Mutating a nanobody against a bacterial short-chain dehydrogenase

The target is a bacterial short-chain dehydrogenase. Its binding site is formed mainly by loops and neighboring helices, and the binder is a nanobody that reaches it chiefly through two of its own loops, CDR1 and CDR3.

Target sequence: MSNILIVGGSSGIGLATVELFFKNNHKVTIASRHADKLNLAGVNAISLDFLDDNNVKSFFEVWSDFDSIIITATTPLAMGPFLSIDLIDARKSFDKFWGITNIIHYAAQYSKNLKSITVVSGAAADKRGAPITFLAATSTAINVLVESLAVELAPLRINAISPGLTETPLYGETSRETLQDWANASPLKRLAIPIEIAEAIHFVTLHPQMTGAVISVDGGSRLVSRS

Starting nanobody: EVQLVESGGGVVQPGGSLRLSCAASGSLFRILEMAWYRQAPGKQRELVALIDEDGNIESADSVKGRFTISRVNAKDTVYLQMNSLRPEDTALYYCYMLQEVGAFRLSYWGQGTLVTVSS

Co-folded model of the target and the binder:
Amino acid sequence: MSNILIVGGSSGIGLATVELFFKNNHKVTIASRHADKLNLAGVNAISLDFLDDNNVKSFFEVWSDFDSIIITATTPLAMGPFLSIDLIDARKSFDKFWGITNIIHYAAQYSKNLKSITVVSGAAADKRGAPITFLAATSTAINVLVESLAVELAPLRINAISPGLTETPLYGETSRETLQDWANASPLKRLAIPIEIAEAIHFVTLHPQMTGAVISVDGGSRLVSRS
Amino acid sequence: EVQLVESGGGVVQPGGSLRLSCAASGSLFRILEMAWYRQAPGKQRELVALIDEDGNIESADSVKGRFTISRVNAKDTVYLQMNSLRPEDTALYYCYMLQEVGAFRLSYWGQGTLVTVSS
Repeated sequence: MSNILIVGGSSGIGLATVELFFKNNHKVTIASRHADKLNLAGVNAISLDFLDDNNVKSFFEVWSDFDSIIITATTPLAMGPFLSIDLIDARKSFDKFWGITNIIHYAAQYSKNLKSITVVSGAAADKRGAPITFLAATSTAINVLVESLAVELAPLRINAISPGLTETPLYGETSRETLQDWANASPLKRLAIPIEIAEAIHFVTLHPQMTGAVISVDGGSRLVSRS
Repeated sequence: EVQLVESGGGVVQPGGSLRLSCAASGSLFRILEMAWYRQAPGKQRELVALIDEDGNIESADSVKGRFTISRVNAKDTVYLQMNSLRPEDTALYYCYMLQEVGAFRLSYWGQGTLVTVSS
């Protein structure tokens, strides 16, 4: 039984990850801005804003006994043609990068038994052009951060899972057509479901020889440009 | 790909009214919030009004009581009803949308529609 912190975890990949670790008899703690909205029996939930430097520092001064940390939290990312994007919005596309940086910085300093950090980045890191310039840039920056810190902070293992597009709850009837179009563009002809990403996170988090890995779980979609 | 198309801008006298419309189209998923921003000449873009998926509304203090954001049920359209217009409301008005797609929260902007308040 390992003591697991999941930063994020209220929905999607994060929630699937929480459920998977709990089902596998790990002690699970969730840290998020809206932790009070989670109602999962047997899972501890703590309020944390990973963009608030002092909040993160204070958190790890108190909560220092995690064996592994998983960061699934998301922040807004600017989309669209470069010349049409508001640059203030574009700067905020790096909030996830800075939040991840805050977590690693203080967790590595204060934690007594920390063995692993796993981060969710994104397969868009391998794609270029409109409308995804800042999504691609920030995902790439996160991957480089993971690779660099895996070397610097050894024997702490630090890895990234890079998902492609995953199934998400439907929003009305038209989203089904959109999901089908995305599935048809993927080499595997389907989107991943959140549990499949969670399984990759679980494997990497626990594997003692994996560090500095950036692992695509995208059905091969990062390797095709278009049809 | 997602597109936001604004309409309803124009020239109006002080004290008048306009209704802006923004239609979202393309690869739409779970829309977390839609909003109107504005940018006057020489100024930074500022929030005017925002509506989230639960219908909660946030408005700039300068427009409270005068501007109302609304969203058509089950449609990808947002409106801004602008009443009691003042010369300082003159600006290019932009539509904004935030949607959730798998592991990502993605933001989008329209090209803007011009509102001019003058006699």

Numbering runs sequentially along each chain, without an antibody scheme. At the start, CDR3 lies along target loop T74 to M79, while CDR1 meets target Y171 and the helix bearing T178, L179 and W182. Every structure and binding outcome here comes from computation rather than measurement. Each mutant is compared with the parent sequence, meaning the best nanobody so far.

As for S to D at position 27 with S to R at position 107, the binder ends up with far worse predicted binding. In the parent sequence, S27 of CDR1 rests on target T178, while S107 of CDR3 hydrogen-bonds to target D89 and the backbone of L77 and M79. Either new charge, or the length of arginine, could be unwelcome, but the mutant cannot be placed reliably on the target, so the cause stays open.

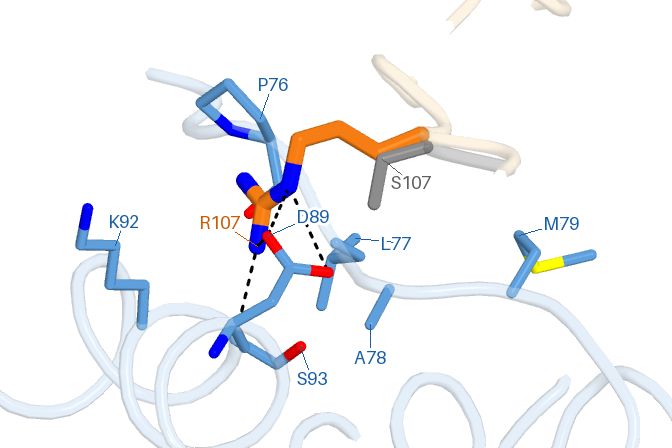
S to R at position 107 near target L77, M79 and D89, with the old side chain gray, the new one orange and target residues blue. These views use one predicted model apiece and draw its polar contacts as dashes; the text counts only contacts that most of the models share.

Taken together, R to Y at position 105 and L to E at position 106 may well weaken predicted binding. These CDR3 residues originally follow the target loop, R105 against T74 and P76, and L106 against L77 and M79. The mutant has no dependable bound structure, though a glutamate beside two hydrophobic side chains is a plausible liability.

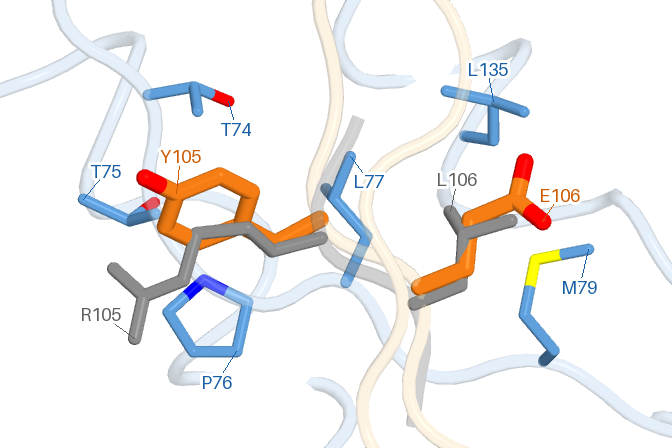
R to Y at position 105 and L to E at position 106, near target T74, P76, L77 and M79.

Consider F to L at position 29. Relative to the parent sequence, predicted affinity is lowered. F29 of CDR1 spreads over target T168, S175, T178, L179 and W182. Where leucine would sit is uncertain, but since it too is hydrophobic, the loss suggests that the ring's size or flat shape matters.

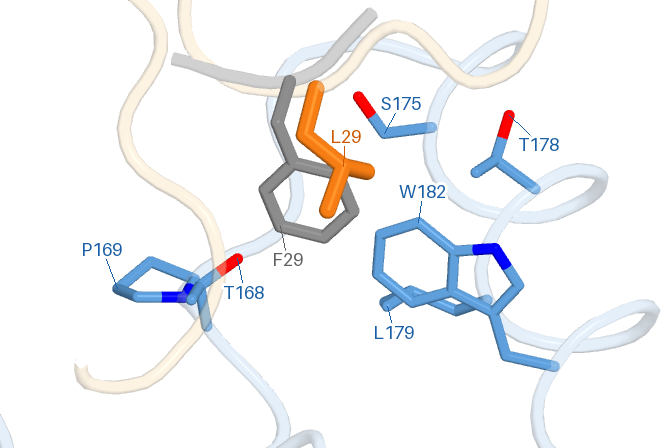
F to L at position 29, near target T178, L179 and W182.

It would seem that R to Y at position 30 with L to G at position 106 leaves predicted affinity higher. R30 only grazes target Y171, whereas Y30 lies against both L170 and Y171, suitable partners for an aromatic ring. G106 gives up most of leucine's contact with target L77 and M79, perhaps letting CDR3 relax. Nearby, the backbone of binder G102 gains a hydrogen bond to target Y171, while binder V101 leaves target W182. Neither mutation can be credited separately, and both enter the parent sequence.

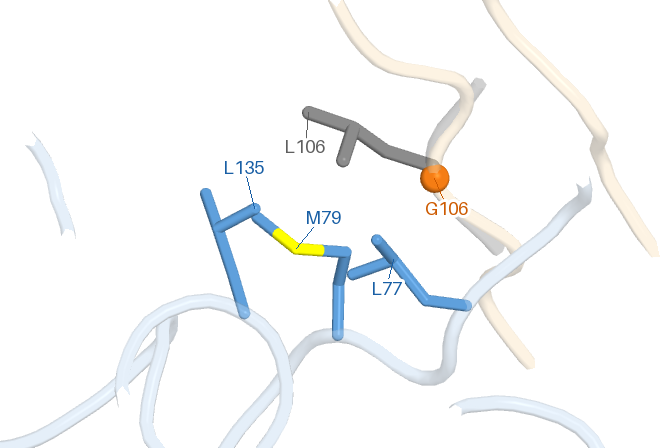
L to G at position 106, near target L77, M79 and L135.

Changing F to D at position 104 probably makes little difference to predicted binding. In CDR3, F104 touches target L77, M79 and L135. Aspartate keeps the L77 contact, hydrogen-bonds to target T74 and forms a salt bridge with target K96. The binder also shifts, and its F29 loses target Y171, T178 and L179. Polar gains may offset lost packing, and the parent sequence stands.

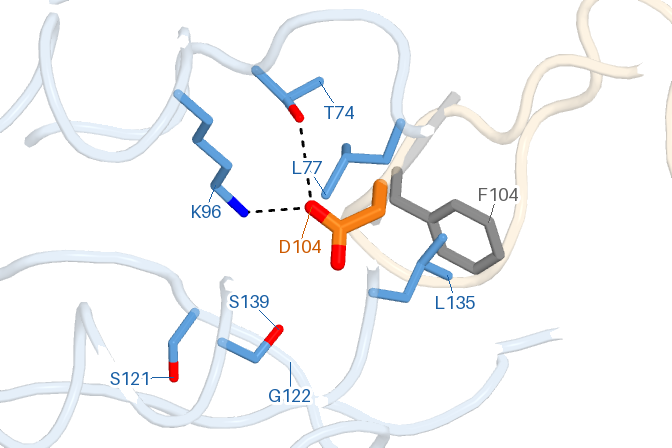
F to D at position 104, near target T74, L77, K96 and L135.

With F to D at position 29 and E to Y at position 100, the binder ends up binding far worse in the prediction. F29 sits among target L165, Y171, T178, L179 and W182, while E100 of CDR3 only skims target S11, L170 and Y171. No trustworthy arrangement emerges for the mutant. Putting a charge on that largely hydrophobic patch is the likelier problem, though the tyrosine may contribute.

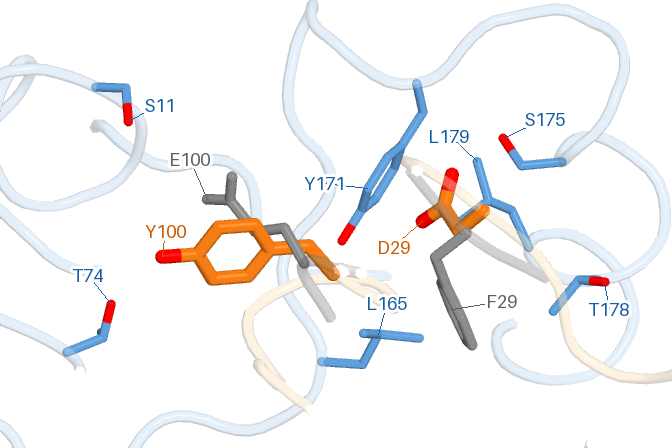
F to D at position 29 and E to Y at position 100, overlaid on the parent's pose near target S11, L165, Y171 and L179.

The mutant combining Y to W at position 30 with L to Y at position 98 may well bind far less tightly than the parent sequence, as computed. Beforehand, Y30 contacts target L170 and Y171, and L98 of CDR3 leans on target P76. Both replacements are larger, so crowding is possible, but the mutant's placement is too uncertain to show it.

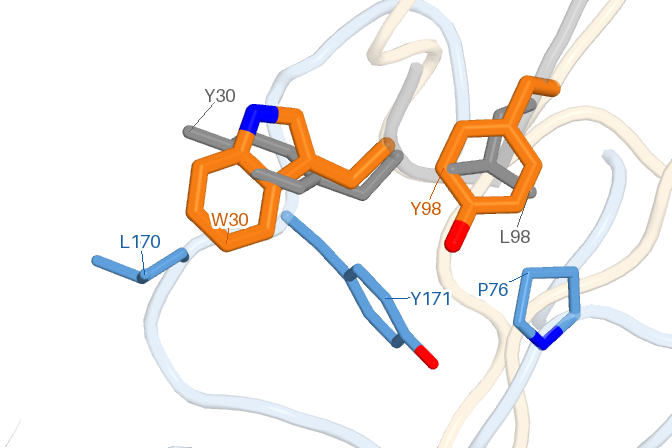
Y to W at position 30 and L to Y at position 98, near target P76, L170 and Y171.

Consider Y to W at position 30 again, now with S to F at position 107. Predicted affinity is raised, and both mutations are carried forward. W30 rests on target Y171. F107 keeps the backbone hydrogen bonds to target L77 and M79, and trades serine's other hydrogen bonds for packing across target P76, L77, A78 and D89. That broader coverage may outweigh losses elsewhere, including the bond from binder G102 to target Y171. Since W30 is tolerated here, suspicion in the previous mutant falls on Y98.

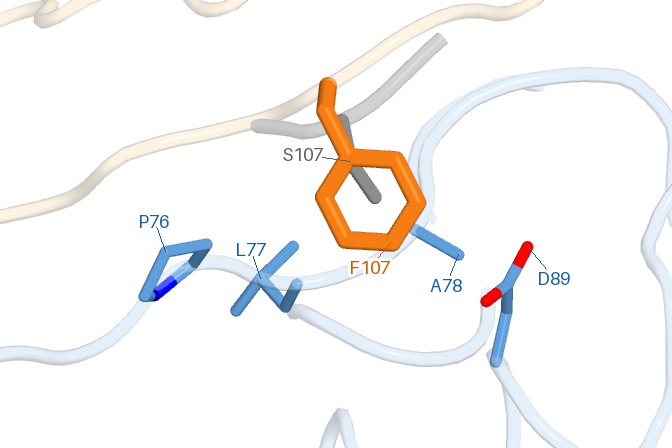
S to F at position 107, near target P76, L77, A78 and D89.

It would seem that L to I at position 28 with G to F at position 106 leaves modelled affinity much lower. Both positions previously made only glancing contact. Now the I28 backbone hydrogen-bonds to target S175, and F106 presses on target L77 and M79. However, the binder moves, and its F107 loses the backbone bond to M79. Bulk at 106 may disturb the pairing of the loops, although its effect is not isolated.

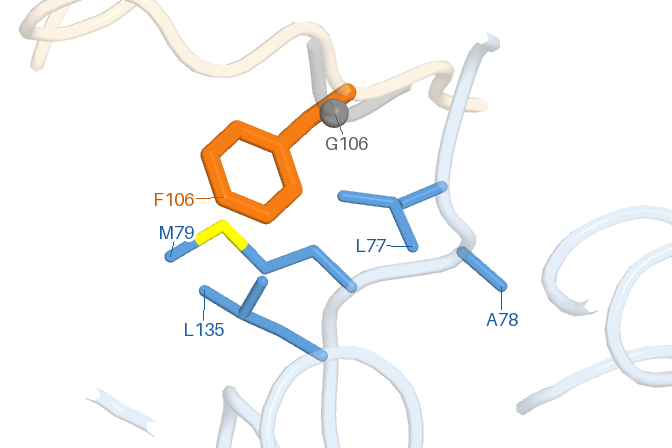
G to F at position 106, near target L77, A78, M79 and L135.

Pairing F to D at position 104 with R to E at position 105 probably leaves predicted binding about the same. D104 exchanges contact with target M79 for a salt bridge to target K96. E105 loses target T74 but keeps the backbone bond to target L77, which needs no particular side chain. The parent sequence is unchanged.

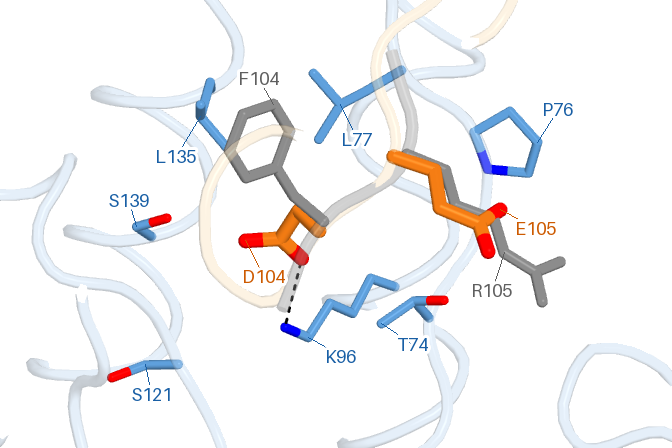
F to D at position 104 and R to E at position 105, near target T74, L77, K96 and L135.

As for Y to G at position 108, the binder is predicted to end up binding far worse. Y108 of CDR3 lies against target M79, and aromatic rings pair well with methionine. Glycine removes that surface and may loosen the backbone, and no convincing complex is found.

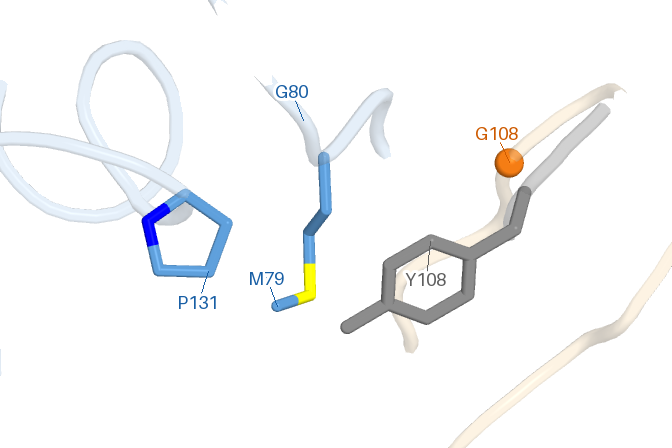
Y to G at position 108, near target M79, G80 and P131.

Taken alone, F to L at position 107 may well give looser predicted binding than the parent sequence. Leucine touches the same target residues, P76, L77, A78 and D89, and keeps the backbone bonds. The contacts therefore do not explain the loss, though a flat ring may cover this surface more fully.

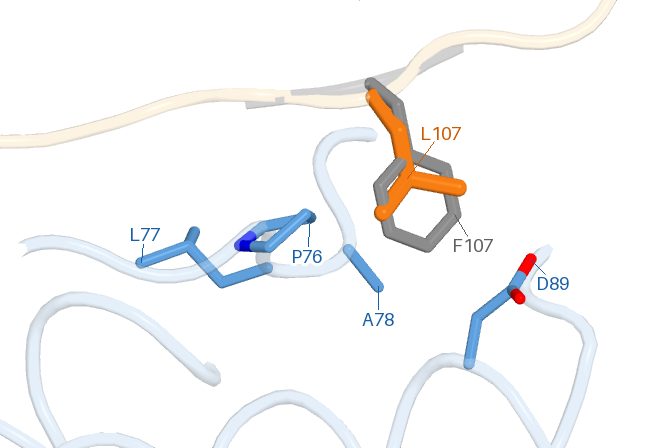
F to L at position 107, near target P76, L77, A78 and D89.

Consider G to S at position 102. Computed affinity is raised, and the mutation joins the parent sequence. In CDR3, G102 scarcely reaches target T166. Serine fits against target L165 and T166, hydrogen-bonds to the T166 backbone and restores the bond from its own backbone to target Y171. Binder R105 also gains hydrogen bonds to target T74. A small hydroxyl side chain seems well matched to this accessible stretch of target backbone.

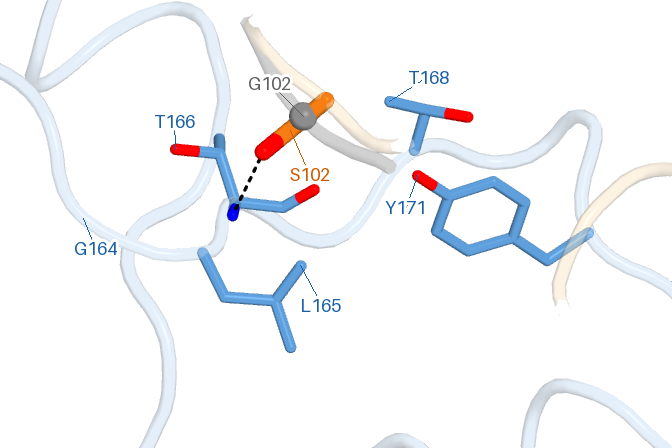
G to S at position 102, near target L165, T166 and Y171.

Changing Y to L at position 108 probably impairs predicted binding severely. Leucine still touches target M79, but the binder repositions. Despite new contacts elsewhere, its F29 loses target T178 and L179, and its L98 loses target P76. Together with the glycine mutant, this suggests that tyrosine helps set the orientation of the whole binder.

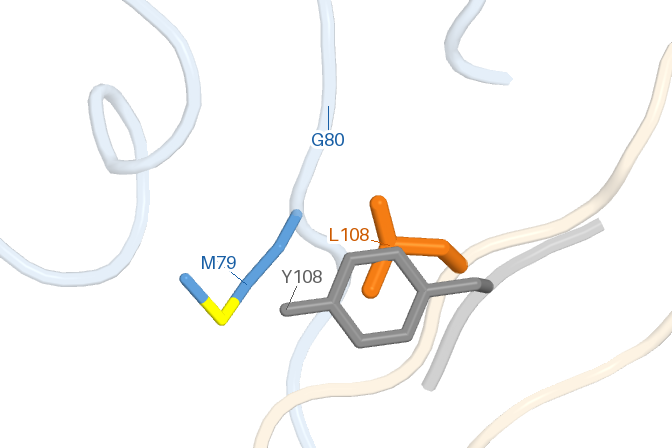
Y to L at position 108, near target M79 and G80.

The best design overall carries W30, S102, G106 and F107. It is predicted to bind far better than the starting nanobody, with moderate confidence in the modelled interface.

Final nanobody: EVQLVESGGGVVQPGGSLRLSCAASGSLFWILEMAWYRQAPGKQRELVALIDEDGNIESADSVKGRFTISRVNAKDTVYLQMNSLRPEDTALYYCYMLQEVSAFRGFYWGQGTLVTVSS

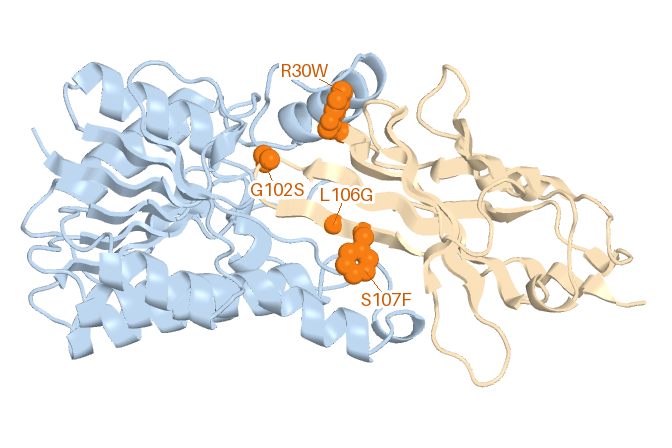
The final complex, with the target pale blue, the binder pale orange and side chains that differ from the start shown as orange spheres.

The predictions favor a binder whose CDR3 pairs backbone to backbone with target L77 and M79, with phenylalanine at 107 covering that loop and tyrosine at 108 against M79. They favor serine at binder position 102 to reach target T166, and phenylalanine at 29 on the patch around target L165 and L179. An aromatic residue at binder position 30, leucine at 98 and glycine at 106 also look suitable, on evidence from paired mutations only. Positions 104 and 105 are more forgiving, accepting acidic side chains without clear gain or loss. The predictions argue against replacing the rings at 29, 107 or 108 with leucine, against glycine at 108 and, less certainly, against negative charge at 29 or 106 and large rings at 98 or 106.